Student: The target is a bacterial type II toxin-antitoxin system toxin of the RelE/ParE family.

Target sequence: MAYRIQFTRDGLKDAKALPRNVKNSLARELKAILARNPTSSSEALREPLAGWRTFHWGKYRVVFKLYDDLQIIAVAGIGKHSSHAIQDIYKRLEELAKTGRLAEKIVAALRGFSESEK

Starting binder: SEAFRRLRRRFMRRLMRRIGEAQRRNPNPSVKDLMDIIRDVMIEFKGEFSEEMKKFLRKMLNEILRIVKEAGDKDAEKLVEKLIEIFEKLV

Backbone model:
Amino acid sequence: MAYRIQFTRDGLKDAKALPRNVKNSLARELKAILARNPTSSSEALREPLAGWRTFHWGKYRVVFKLYDDLQIIAVAGIGKHSSHAIQDIYKRLEELAKTGRLAEKIVAALRGFSESEK
Amino acid sequence: SEAFRRLRRRFMRRLMRRIGEAQRRNPNPSVKDLMDIIRDVMIEFKGEFSEEMKKFLRKMLNEILRIVKEAGDKDAEKLVEKLIEIFEKLV
């Protein structure tokens, strides 16, 4: 059915920094549109941020990742598209992507050790 | 030995379960989160490690260190080296 909206620590910080009326309107729009049709209502980001997506809402961009197996939308940043705020989000995500790829390699290695017991 | 294989199975099953639980709470666990989980599971098994199990864990931790060194992530490298130090003190 609909995806659950969750926020990373940084995404939540961005959300809390919004004016209350903007935050409330955005929350409704995320539930009504993004959570129901996340792929069709958003755009995929390009390298080096492949795997992340943006949801365009007025002057704002909501940067998130889909976890289809968990049916979770993880919002990692919210910022105005024509400001340093969105560029800072992209830099932050580039560093997280490096760490995330490394963490995935570690989990894969651990799974290999687990399965070698057979 | 069969005792080693049983202990290895128990340890790895617990570890992968803890990682899965962490992923359900936070889909993007960090390298630090993973090292903390490994440390916690090693502590849970304190006192149960045979020499065969110690060799296995040493091999596992060194492979993780190789991966982080290959990536060039010095902060991750420090985290893994600290975990190895903790492991050596547990045994």
């Amino acid at each position: 059915m609909a995806y659950r909206i969750q926020f990373t620590r940084d995404g939540l910080k961005d959300a809390k920094a919004l004016p209350r009326n903007v935050k409330n309107s955005l929350a409704r729009e995320l539930k009504a549109i993004l959570a129901r049709n996340p792929t069709s209502s958003s755009e995929a980001l390009r390298e080096p941020l492949a795997g992340w997506r943006t949801f365009h809402w007025g002057k704002y961009r909501v940067v998130f990742k889909l976890y289809d197996d968990l049916q979770i939308i993880a919002v990692a940043g919210i910022g105005k598209h024509s400001s340093h705020a969105i560029q800072d989000i992209y830099k932050r995500l580039e560093e997280l992507a490096k760490t995330g790829r490394l963490a995935e390699k570690i989990v894969a290695a651990l799974r290999g050790f687990s399965e070698s017991e057979k | 030995s069969e005792a080693f294989r049983r202990l290895r199975r128990r340890f790895m099953r617990r570890l992968m379960r803890r990682i899965g639980e962490a992923q359900r709470r936070n889909p993007n666990p960090s390298v630090k989160d993973l090292m903390d989980i490994i440390r916690d599971v090693m502590i849970e098994f304190k006192g149960e490690f045979s020499e065969e199990m110690k060799k296995f864990l040493r091999k596992m931790l060194n492979e993780i260190l190789r991966i982080v060194k290959e990536a060039g992530d010095k902060d991750a490298e420090k985290l893994v080296e600290k975990l190895i130090e903790i492991f050596e003190k547990l045994v």

Every structure here, and every rise, fall or standstill in binding, is computed rather than measured.

What's the predicted effect of lysine in place of the binder's Arg24?

Tutor: Neutral. Arginine in the first helix only grazes the target's Leu70, and lysine similarly grazes Gln6 and Ile72. The starting design remains the incumbent.

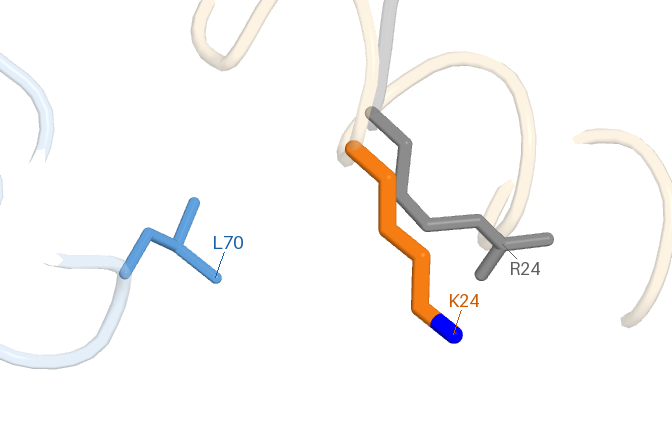
Lysine in place of Arg24 beside Leu70, with the old side chain gray, the new one orange and target residues blue. In every panel, a dashed line is a polar contact in that particular model; the description keeps to bonds found in a majority of the models.

Student: If I introduce lysine in place of Arg9 and alanine in place of Met35, does predicted binding go down?

Tutor: No, it holds steady. Lysine still touches the target's Glu117 but loses arginine's salt bridge, while alanine gives up methionine's contact with target Ile106. Neither interaction seems essential.

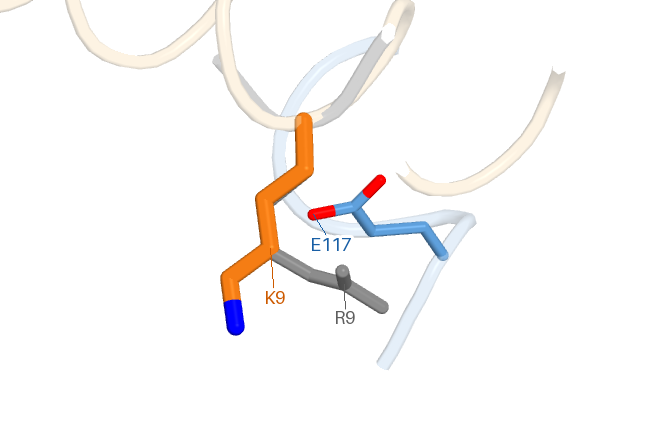
Lysine in place of Arg9, with target Glu117.

Student: How does methionine in place of Leu34 look?

Tutor: Unremarkable, with predicted binding unchanged. This second-helix residue keeps the target's Ala103 and Val107 but loses Ile106. New contacts between the binder's Ser30 and Val31 and target Thr99 bring no net gain.

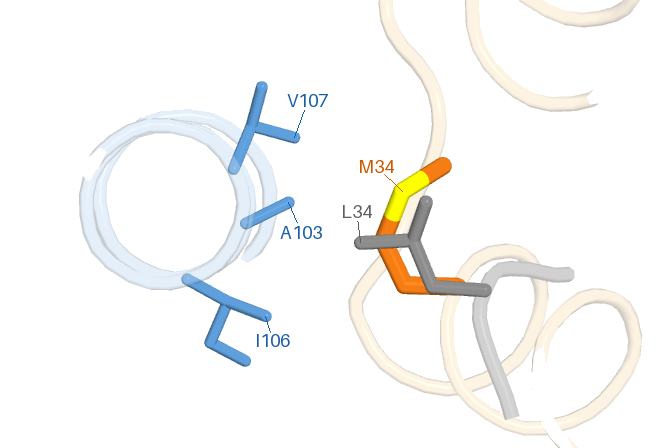
Methionine in place of Leu34, with target Ala103, Ile106 and Val107.

Student: Does isoleucine in place of Arg24 render the binder less effective?

Tutor: No; equally effective, as modelled. Isoleucine brushes the target's Leu70, as arginine does, and also Gln6. The position seems too peripheral for its charge to matter.

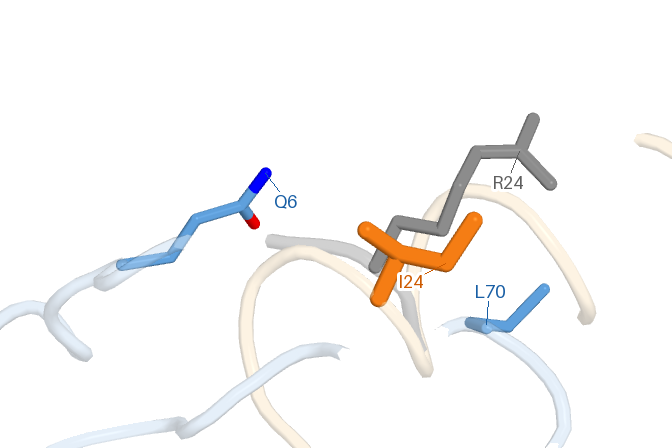
Isoleucine in place of Arg24, with the old binder laid onto the new pose and target Gln6 and Leu70 drawn.

Student: Does the mutant with lysine in place of Arg25 and phenylalanine in place of Met60 outperform the incumbent?

Tutor: No, it is predicted to underperform. Lysine loses a faint contact with the target's Gln6. Phenylalanine, in the third helix, keeps methionine's partners, Leu110 and Phe113, but target Leu110 now meets the binder's Ile64 instead of Leu15. The rigid ring may disturb the packing, though neither replacement is isolated.

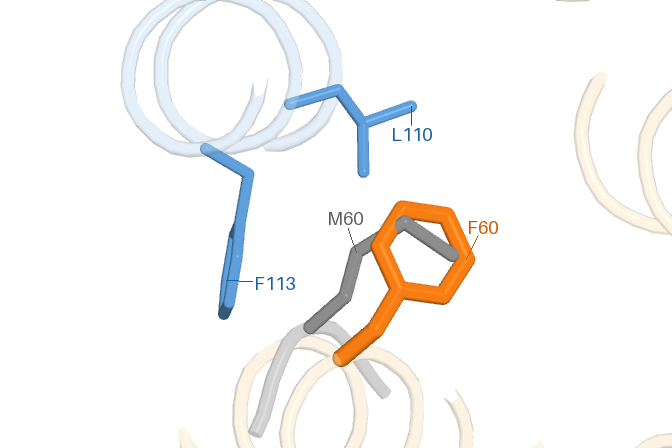
Phenylalanine in place of Met60, with target Leu110 and Phe113.

Student: What's the effect of valine in place of Pro29 with tryptophan in place of Phe56?

Tutor: Neutral, by prediction. Like proline, valine only skims the target near Ala103, and tryptophan rests against target Phe113 as phenylalanine does. Elsewhere, contacts gained at the target's Thr99 and Val107 may offset those lost by the binder's Met12, Met16 and Met35.

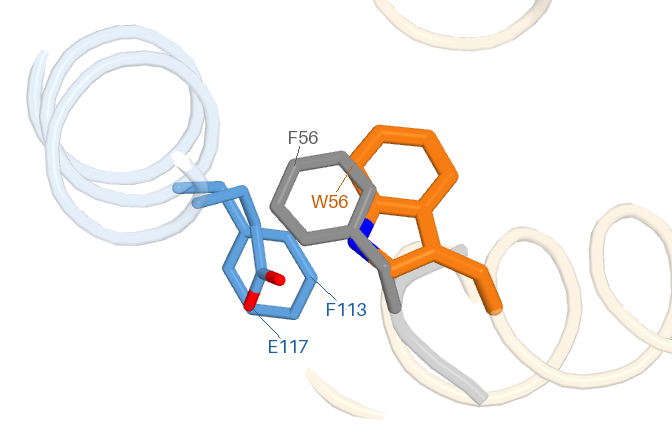
Tryptophan in place of Phe56, with target Phe113 and Glu117.

Student: With leucine in place of Asn28, does binding drop?

Tutor: No, it is expected to hold. This loop residue trades a hydrogen bond to the target's Tyr67 for packing against Thr8, Trp52, Tyr67 and Leu96, while the backbone of binder Pro27 bonds to Tyr67 instead. The exchange appears even.

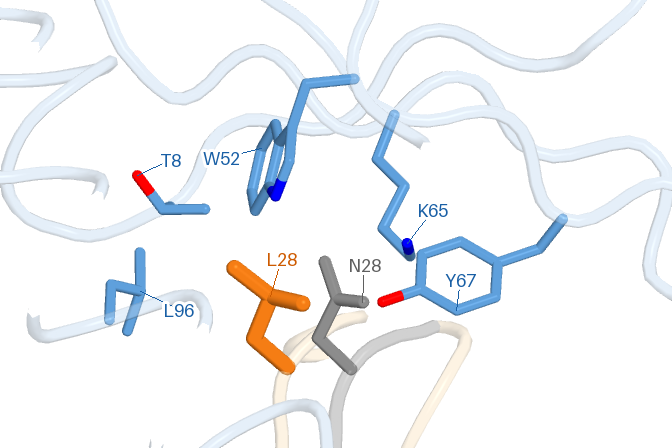
Leucine in place of Asn28, with target Thr8, Trp52, Lys65, Tyr67 and Leu96.

Student: How does tryptophan in place of Pro27 look?

Tutor: Unremarkable, with no computed change. Proline lies against the target's Tyr67, Leu70 and Ile72. Tryptophan keeps Tyr67 and swaps the others for Thr8, Trp52 and Ala74, so the large ring finds room without paying off.

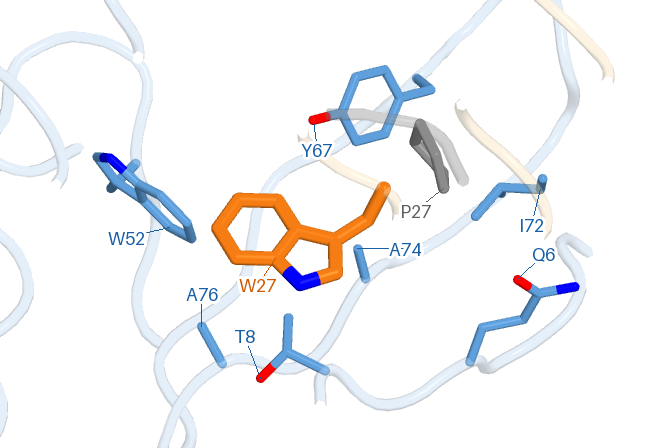
Tryptophan in place of Pro27, with target Gln6, Thr8, Trp52, Tyr67, Ile72, Ala74 and Ala76.

Student: Does phenylalanine in place of Leu34 make the binder less effective?

Tutor: No; predicted to be equally effective. Like methionine, it retains the target's Ala103 and Val107 and loses Ile106. This patch apparently accepts several hydrophobic shapes.

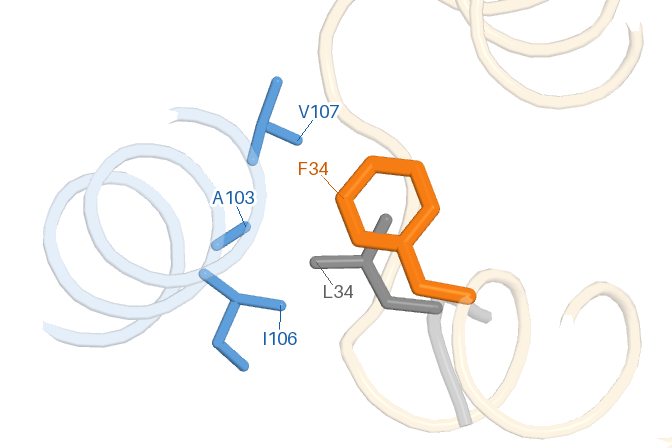
Phenylalanine in place of Leu34, with target Ala103, Ile106 and Val107.

Student: Does leucine in place of Arg8, together with aspartate in place of Met16, beat the incumbent?

Tutor: No, it underperforms in the predictions. Leucine still touches the target's Glu117. Aspartate forms a salt bridge with target Arg111 but loses methionine's packing against it and Leu110. Putting a charge beside that hydrophobic surface may cost more than the bridge repays, although the replacement at position 8 could also contribute.

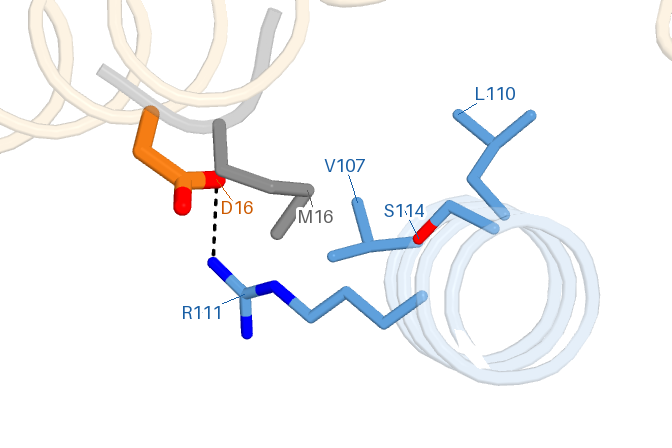
Aspartate in place of Met16, with target Val107, Leu110, Arg111 and Ser114.

Student: What's the predicted effect of asparagine in place of Arg9?

Tutor: Neutral. The shorter, uncharged side chain loses the target's Glu117 altogether, again suggesting that this salt bridge is dispensable.

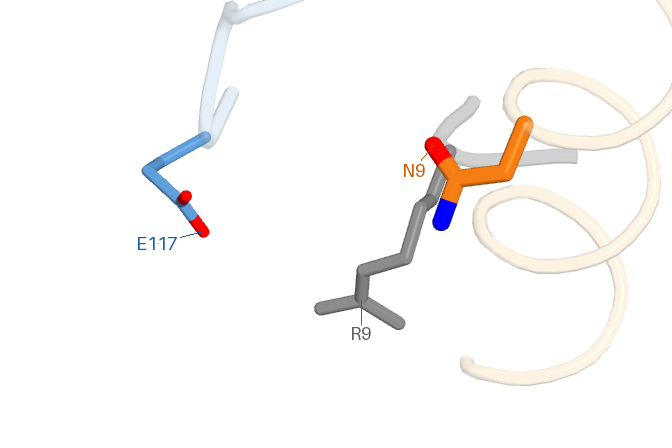
Asparagine in place of Arg9, with target Glu117.

Student: If I introduce phenylalanine in place of Met12, does predicted binding fall?

Tutor: No, it stays level. Both side chains lie against the target's Phe113 and Ser114, and an added contact between binder Ile38 and target Leu110 makes no evident difference.

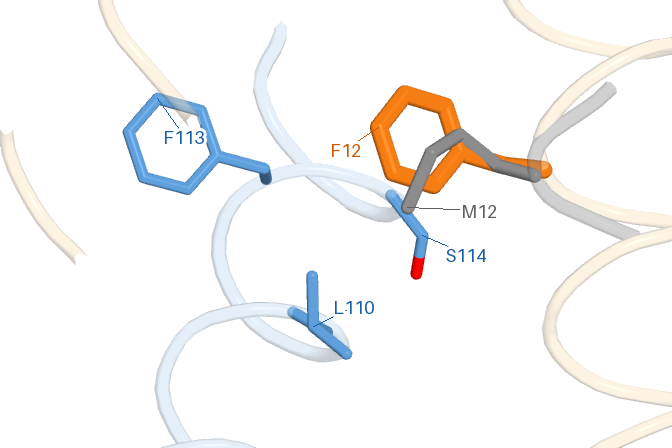
Phenylalanine in place of Met12, with target Leu110, Phe113 and Ser114.

Student: How does arginine in place of Gln23 look?

Tutor: Promising: predicted binding improves. Glutamine, late in the first helix, hardly reaches the target's Leu70. Arginine lies against that leucine and forms a salt bridge with neighbouring Asp69. Its long stem and positive tip seem to suit this loop's hydrophobic and acidic pair. This mutant becomes the incumbent.

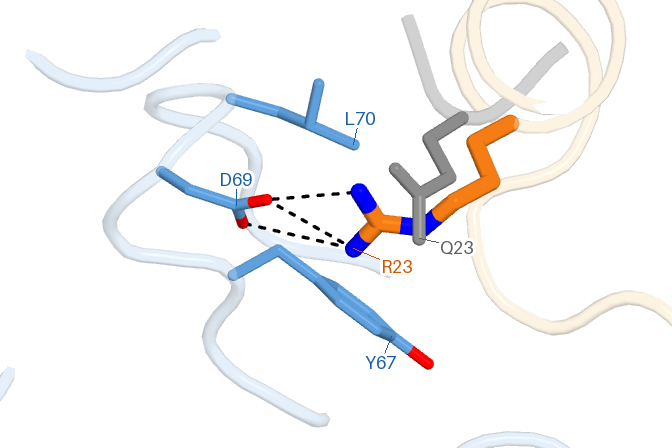
Arginine in place of Gln23, with target Tyr67, Asp69 and Leu70.

Student: Do valine in place of Asn28 and isoleucine in place of Pro29 render it less effective?

Tutor: No, more effective, as modelled. In the incumbent, asparagine only grazes the target's Trp52, Tyr67, Leu96 and Gly100, whereas valine nestles against Trp52, Tyr67 and Leu96. Isoleucine stays peripheral, like proline. The binder's Ser30 now touches target Thr99, Val31 makes a backbone hydrogen bond to it, and Met12 reaches target Leu110. Valine may fit the hydrophobic patch well, but leucine there was neutral earlier, and the credit can't be divided. Both replacements join Arg23 in the incumbent.

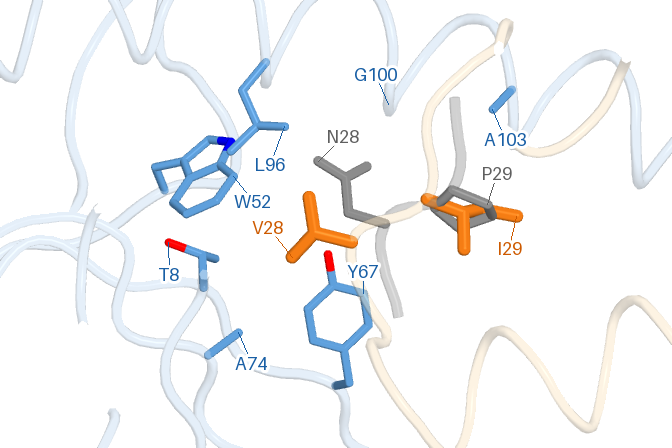
Valine in place of Asn28 and isoleucine in place of Pro29, with target Thr8, Trp52, Tyr67, Ala74, Leu96, Gly100 and Ala103.

Student: Does the mutant with tyrosine in place of Arg23 outperform that incumbent?

Tutor: No, it is expected to underperform. Tyrosine meets the target's Tyr67 but gives up both the Asp69 salt bridge and the Leu70 contact, which an uncharged ring apparently can't make up for.

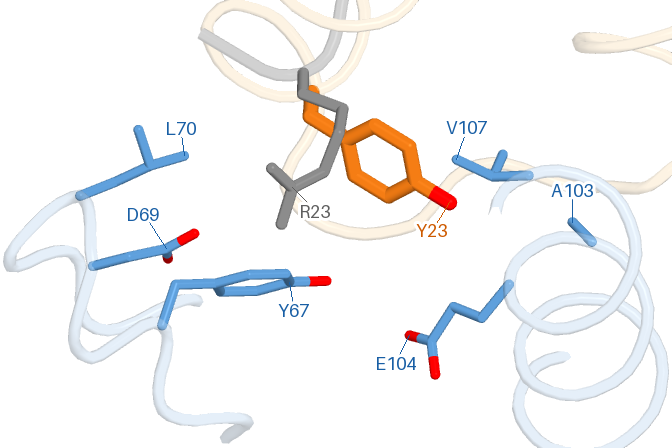
Tyrosine in place of Arg23, with target Tyr67, Asp69, Leu70, Ala103, Glu104 and Val107.

Student: What's the predicted effect of leucine in place of Arg23 with threonine in place of Ser30?

Tutor: Negative. Leucine loses the target's Asp69 and Leu70 and finds no stable partner, while threonine touches target Thr99 as serine does. Given the tyrosine result, losing arginine is the likelier cause.

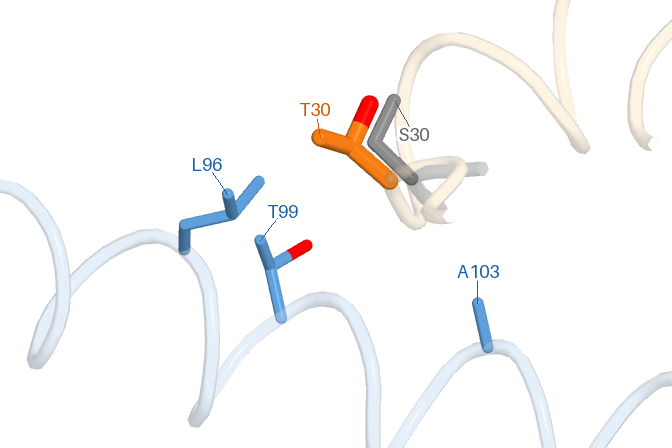
Threonine in place of Ser30, with target Leu96, Thr99 and Ala103.

Student: If I introduce only threonine in place of Ser30, does predicted binding go down?

Tutor: No, it goes up, which points to leucine as the previous mutant's liability. Serine and threonine both touch the target's Thr99, so the contacts don't explain the gain. The extra methyl group might improve the fit or steady the binder's loop. This replacement is kept.

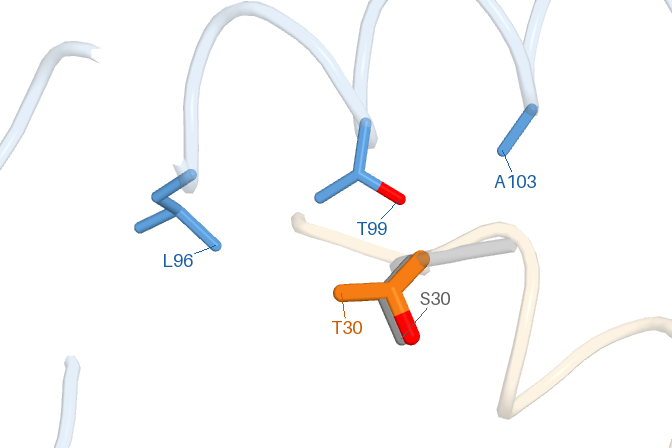
Threonine in place of Ser30, with target Leu96, Thr99 and Ala103.

Student: Which design is best overall?

Tutor: This last incumbent, carrying Arg23, Val28, Ile29 and Thr30. It is predicted to bind far better than the start, with a confidently modelled interface.

Final binder: SEAFRRLRRRFMRRLMRRIGEARRRNPVITVKDLMDIIRDVMIEFKGEFSEEMKKFLRKMLNEILRIVKEAGDKDAEKLVEKLIEIFEKLV

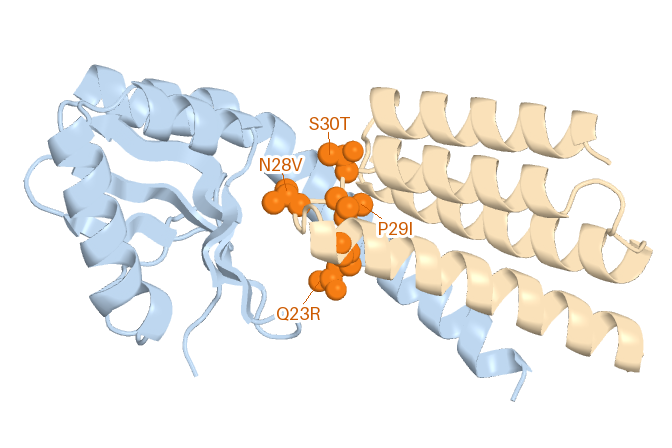
The whole final complex, with the target pale blue, the binder pale orange and side chains that differ from the start as orange spheres.

Student: So what does this target want from a binder?

Tutor: The predictions favor a broad hydrophobic face against the target's helix from Leu102 to Phe113. The binder's Val31, Leu34, Ile64, Val68 and Ala71 cover its earlier turns, and Met12, Leu15, Met16, Phe56 and Met60 its later ones. Positions 12, 34 and 56 tolerate larger aromatic side chains, without evident benefit.

The modelled gains come beside that face: arginine at binder position 23 for the target's Asp69 and Leu70, valine at 28 against Trp52, Tyr67 and Leu96, introduced with isoleucine at 29, and threonine at 30 against Thr99. Positive charge at binder positions 9 and 24 seems optional.

The predictions argue against tyrosine or leucine at 23. More tentatively, since each came with another replacement, they also disfavor aspartate at 16 and phenylalanine at 60.